Student: Which surface of the target does this binder cover?

Tutor: A stretch of helices and loops near the end of the target sequence, with a hydrophobic middle and charged flanks. The target is an EboA domain-containing protein from Nonomuraea angiospora, possibly just one domain of it. Every structure and binding effect we discuss is computed, not measured.

Student: The target sequence is: MKEPAREWLAQAVRQVEADPYAIHRLFAQAERRGGPGARRALLKALGGDHAVIRKLYERGDTGERLAILSALPELDLGPAAVDLVEDALRANDARLVAAALGPYGSAWLDD

The starting design, a 72-residue minibinder, is: ESALERADRLYHRYKRSGDTSPTGRILIRALKRLEDALRRGEIEDDDTRDHLSDVLDHIERRFERRLRRRRR

The first variant combines S21T and I43M, both in binder loops. Ser21 has no stable contact, while Ile43 rests on target Ala94. What is the verdict?

Tutor: Beneficial, by prediction, so this becomes the reference, the best design so far, on which variants are built and judged. Thr21 makes no lasting contact, Met43 reaches target Ala94 and Arg95, and binder His51 gains packing and a backbone hydrogen bond at target Ala98. Methionine's reach may explain the gain, though neither substitution is tested alone.

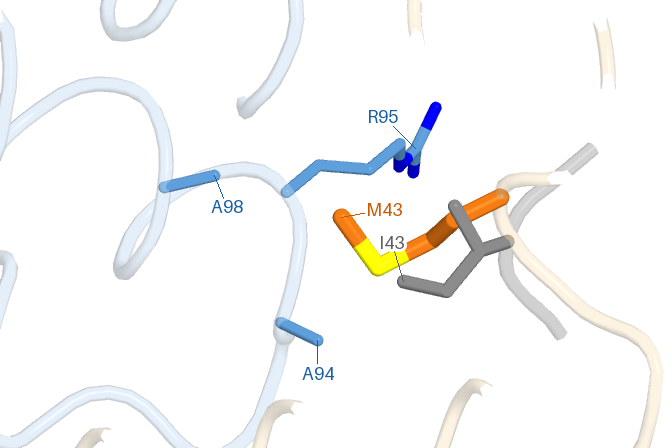
I43M beside target Ala94, Arg95 and Ala98, with the old side chain gray, the new one orange and target residues blue. Only one of the repeated predictions is pictured each time, with dashes for its possible hydrogen bonds; the text follows the consensus of the predictions, so the two can differ.

Student: In binder helix 3, Leu52 grazes target Ala98, while Arg62 hydrogen-bonds to the backbone of target Ser106 and Leu109 and forms a salt bridge with Asp111. Do L52T and R62L leave binding intact?

Tutor: Yes, predicted binding is essentially untouched, and the reference stays. Thr52 has no stable contact, and Leu62 only brushes target Leu101, Ser106 and Leu109. Binder Arg66 takes over the salt bridge, which may offset the losses.

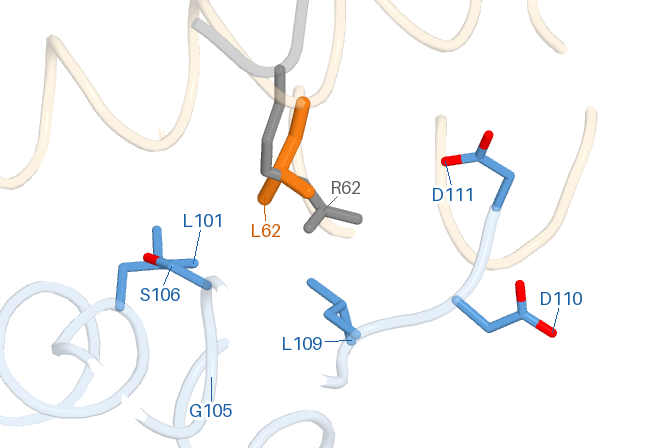
R62L near target Leu101, Ser106, Leu109 and Asp111.

Student: Ile26, in binder helix 2, lies against target Leu89. Is binding diminished in the I26M variant?

Tutor: No, it is predicted to be enhanced, and Met26 joins the reference. It keeps Leu89 and adds target Glu86, probably because a longer, flexible side chain covers more of that helix. Binder Arg29 gains a backbone hydrogen bond at target Ala91, while binder Thr23 loses one at target Asp111.

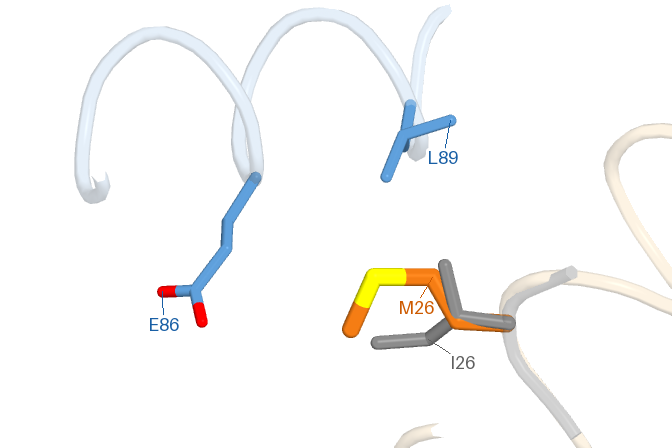
I26M with target Glu86 and Leu89.

Student: Binder Leu27 in helix 2 and Val55 in helix 3 both touch target Leu101, and Val55 also meets Ala98. What is the verdict on L27F with V55S?

Tutor: Strongly detrimental in the prediction. Phe27 touches target Leu101 and Leu109, while Ser55 keeps Leu101 and hydrogen-bonds to the backbone of Ala98. Binder Arg29 and His51 lose their recently gained hydrogen bonds. A bulky ring, a polar group on a hydrophobic patch, or both may disturb the fit.

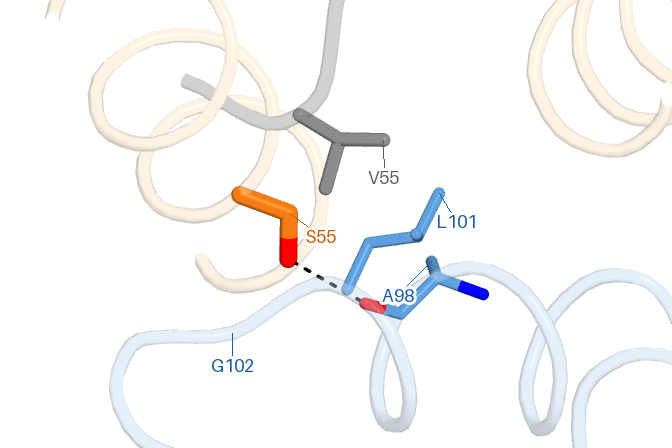
V55S beside target Ala98, Leu101 and Gly102.

Student: Binder Met43 covers target Ala94, and His51, in helix 3, touches and hydrogen-bonds to target Ala98. Do M43D and H51V leave binding intact?

Tutor: No, they are expected to impair it severely. The binder cannot be placed reliably on the target, so the new contacts are unknown. Aspartate may be costly against a nonpolar alanine, but its effect cannot be separated from the valine's.

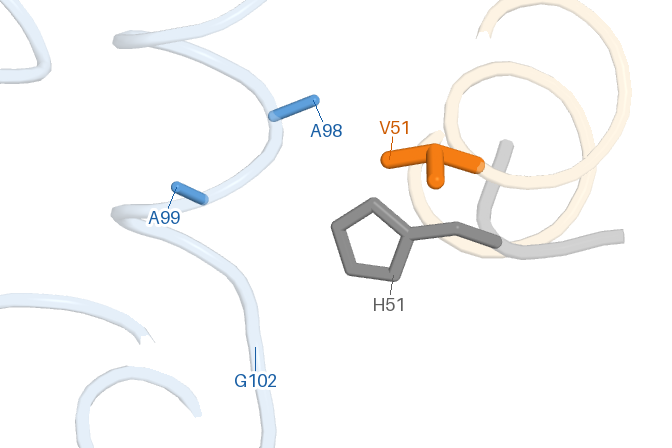
H51V with target Ala98, Ala99 and Gly102.

Student: Arg29, in binder helix 2, lies along target Arg90 and hydrogen-bonds to the backbone of Leu89, Arg90 and Ala91. Is binding diminished when R29F accompanies M43I, the reversion over target Ala94?

Tutor: Yes, predicted binding is greatly diminished. Ile43 still touches Ala94, but Phe29 merely skims Leu89. Its ring cannot donate hydrogen bonds to backbone carbonyls, a plausible cause, although losing Met43 may contribute.

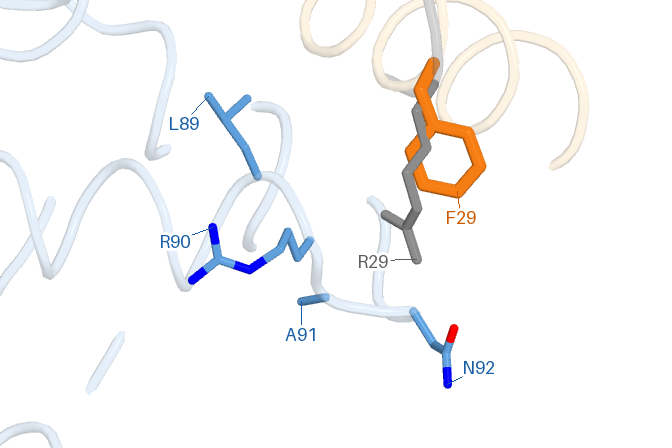
R29F near target Leu89, Arg90, Ala91 and Asn92.

Student: In binder helix 3, Arg49 has no lasting contact, and His51 holds target Ala98. What is the verdict on R49Q with H51L?

Tutor: Beneficial, as modelled, and both enter the reference. Gln49 stays clear of the target, and Leu51 sits on Ala98 without the hydrogen bond. Binder Leu34 also gains Ala98, and binder Arg66 pairs with target Asp111, although binder His58 and Arg62 lose hydrogen bonds. Nonpolar cover may suit this alanine, but neither substitution is isolated.

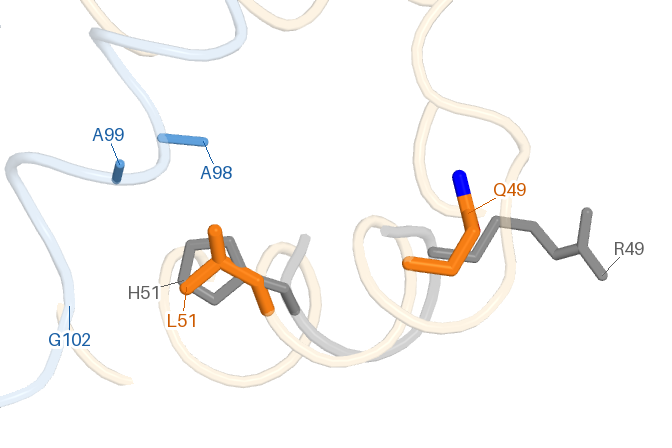
H51L and R49Q with target Ala98, Ala99 and Gly102.

Student: In the same helix, Asp46 makes no stable contact and Ile59 presses on target Leu101. Do D46P and I59V leave binding intact?

Tutor: No, computed binding is badly impaired. Pro46 has no target partner either, and Val59 hardly reaches Leu101. The shorter side chain may loosen the packing, or proline may alter the helix.

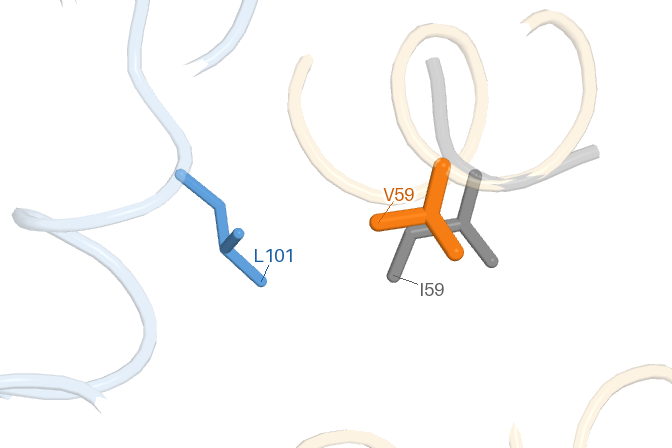
I59V beside target Leu101.

Student: In binder helix 2, Arg33 hydrogen-bonds to the backbone of target Ala91, and Leu34 contacts target Val97 and Ala98. Is binding diminished with R33K and L34V?

Tutor: Yes, sharply, by prediction. Lys33 bonds to the backbone of target Leu89 instead, and Val34 keeps Ala98 but loses Val97. New contacts elsewhere, with target Arg95, Ala99 and Leu101, do not compensate. Valine is shorter and less suited to helices, which could matter, though this pair alone cannot assign the blame.

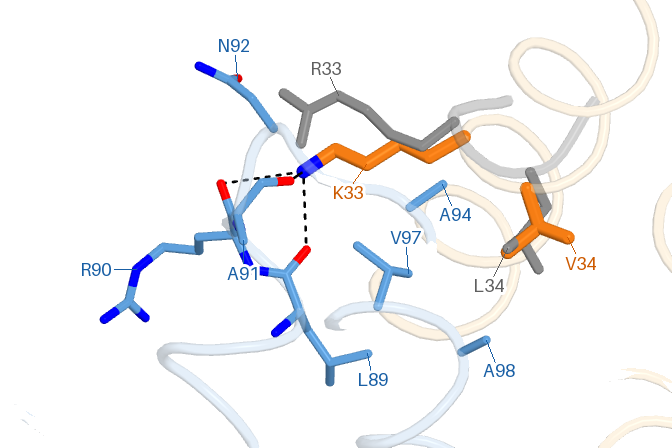
R33K and L34V near target Leu89, Ala91, Val97 and Ala98.

Student: Pro22, in binder helix 2, has no persistent contact. What is the verdict on P22R together with R33K, which again replaces the arginine bonded to target Ala91?

Tutor: Highly detrimental to predicted binding. Lys33 bonds to the backbone of target Leu89, Arg90 and Ala91, and binder Arg62 gains backbone bonds at target Ser106 and Leu109. Arg22 forms a salt bridge with target Glu86 but sits near the positive Arg90. That repulsion, or losing proline's rigidity, may outweigh the gains.

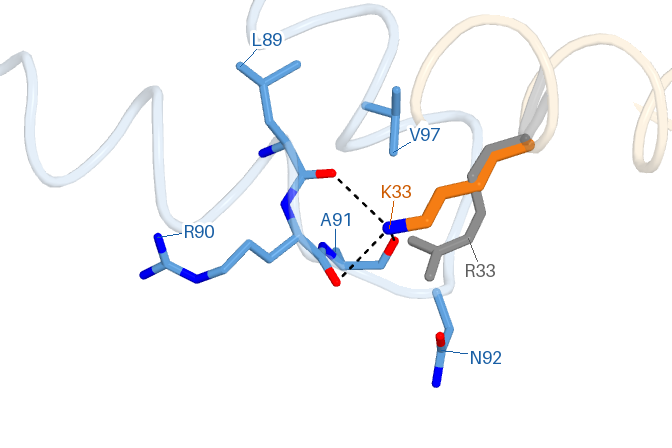
R33K with target Leu89, Arg90, Ala91 and Asn92.

Student: Does R33K alone, changing only that partner of target Ala91, leave binding intact?

Tutor: Yes, essentially untouched in the prediction, so the reference keeps Arg33. Lys33 makes the same three backbone bonds and seems an adequate donor. This points to L34V and P22R as the likely liabilities in the two preceding variants.

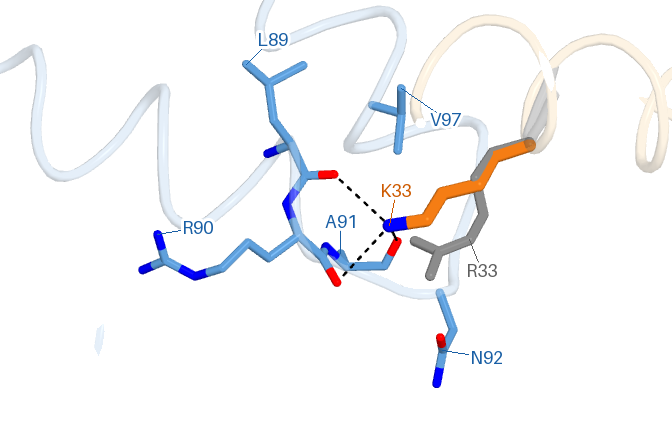
R33K beside target Leu89, Arg90 and Ala91.

Student: His58, in binder helix 3, leans on target Ser106. Is binding diminished in the H58A variant?

Tutor: Yes, the predicted loss is large. Ala58 scarcely reaches Ser106, suggesting that a methyl group cannot replace the ring's coverage at this edge of the site.

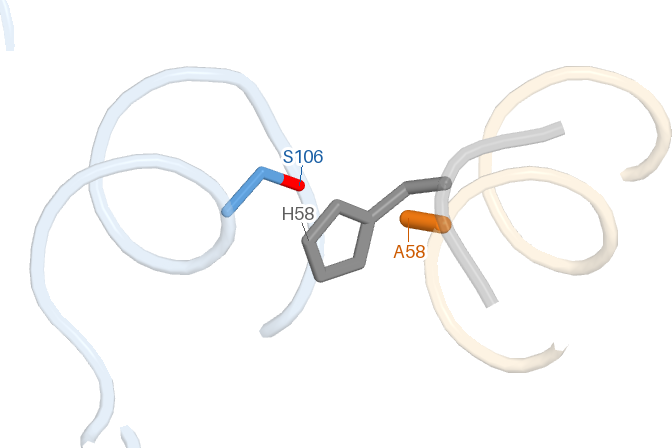
H58A next to target Ser106.

Student: In the current reference, binder Val55 rests on target Leu101. What is the verdict on V55A?

Tutor: Detrimental, as computed. Ala55 touches target Ala98 and Leu101, while binder Leu51 shifts from Ala98 to Ala99, and binder Thr48 and His58 gain contacts. The helix may be settling around a smaller side chain that fills the space less well.

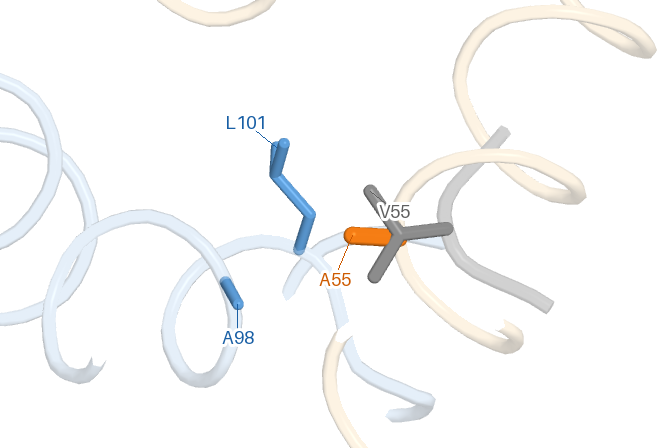
V55A with target Ala98 and Leu101.

Student: Binder Arg29 now lies against target Arg90 and bonds to the backbone of Leu89 and Arg90. Does R29K leave binding intact?

Tutor: No, it impairs modelled binding. Lys29 holds no stable contact. Binder Met26 loses target Glu86 and binder Ile59 loses target Leu101, though binder Leu51 gains target Ala99. Charge alone seems insufficient here, and arginine's reach and multiple donors probably matter.

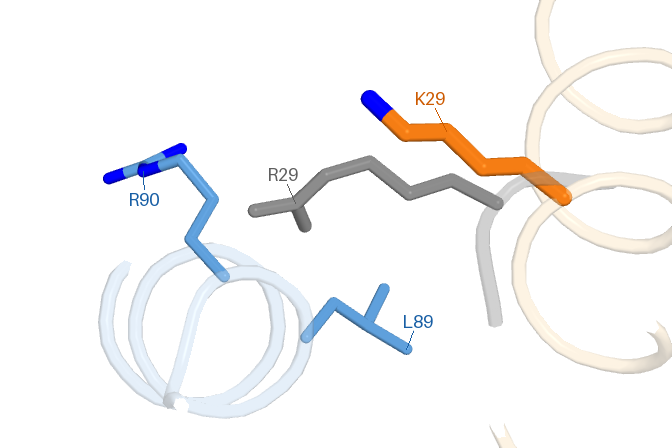
R29K near target Leu89 and Arg90.

Student: Binder Leu27 sits against target Leu101. Is binding diminished in the L27I variant?

Tutor: Yes, it is predicted to fall steeply. Ile27 only grazes Leu101, and binder His58 loses target Ser106, despite new contacts from binder Ala30, Leu34 and Leu51. Leucine and isoleucine are isomers, so shape is the likely issue: isoleucine branches nearer the backbone.

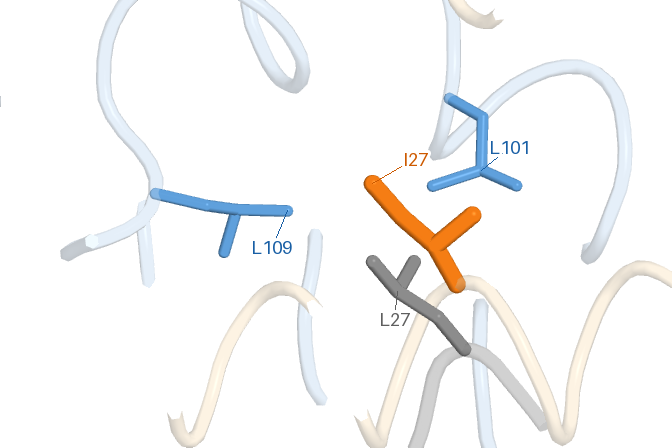
L27I beside target Leu101 and Leu109.

Student: Binder Arg33 bonds to target Ala91, and binder Ile59 meets target Leu101. What is the verdict on R33K with I59V?

Tutor: Very detrimental, by prediction. Lys33 makes its three backbone bonds and Val59 still touches Leu101, but binder Leu27 loses that residue. Binder Arg62 trades its salt bridge for contacts with target Ser106 and Leu109. Since R33K alone is neutral and both Val59 variants fare poorly, I59V is the likely cause.

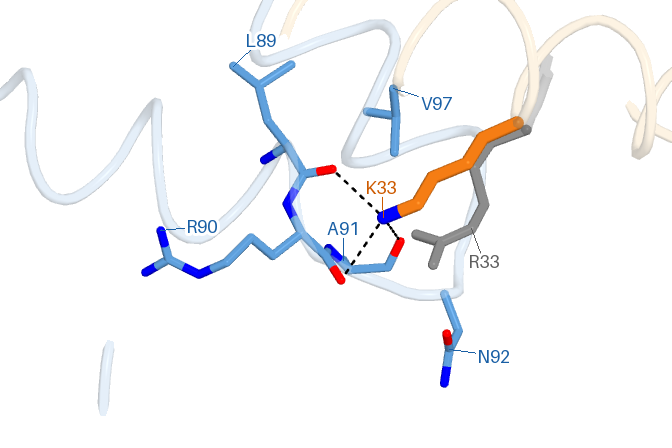
R33K near target Leu89, Arg90, Ala91 and Val97.

Student: Which design is best overall?

Tutor: The one carrying S21T, I26M, I43M, R49Q and H51L. It is predicted to bind far better than the start, with a confidently modelled interface. Its sequence is: ESALERADRLYHRYKRSGDTTPTGRMLIRALKRLEDALRRGEMEDDDTQDLLSDVLDHIERRFERRLRRRRR

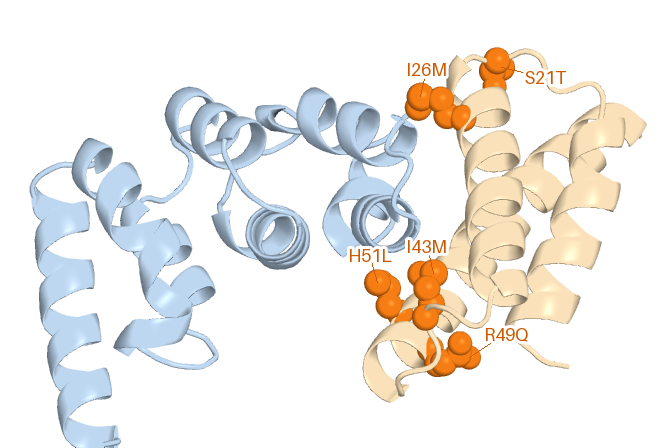
The final complex, with the target pale blue, the binder pale orange and side chains that differ from the start as orange spheres.

Student: So what does this target want from a binder?

Tutor: The predictions favor closely fitted nonpolar side chains in the middle: binder Leu27, Val55 and Ile59 around target Leu101, and binder Leu34 and Leu51 over target Ala98. Methionine suits binder position 26, against target Glu86 and Leu89, and probably position 43, over target Ala94.

At the flanks, they favor binder Arg29 for the backbone of target Leu89 and Arg90, arginine or lysine at binder position 33, and binder His58 against target Ser106. Binder Arg62 and Arg66 pair with target Asp111, although Arg62 appears replaceable.

They argue against shrinking or reshaping the central side chains, trimming His58, or replacing Arg29, even with lysine. Less certainly, since the evidence comes from paired substitutions, they disfavor serine at binder position 55, aspartate at 43 and arginine at 22.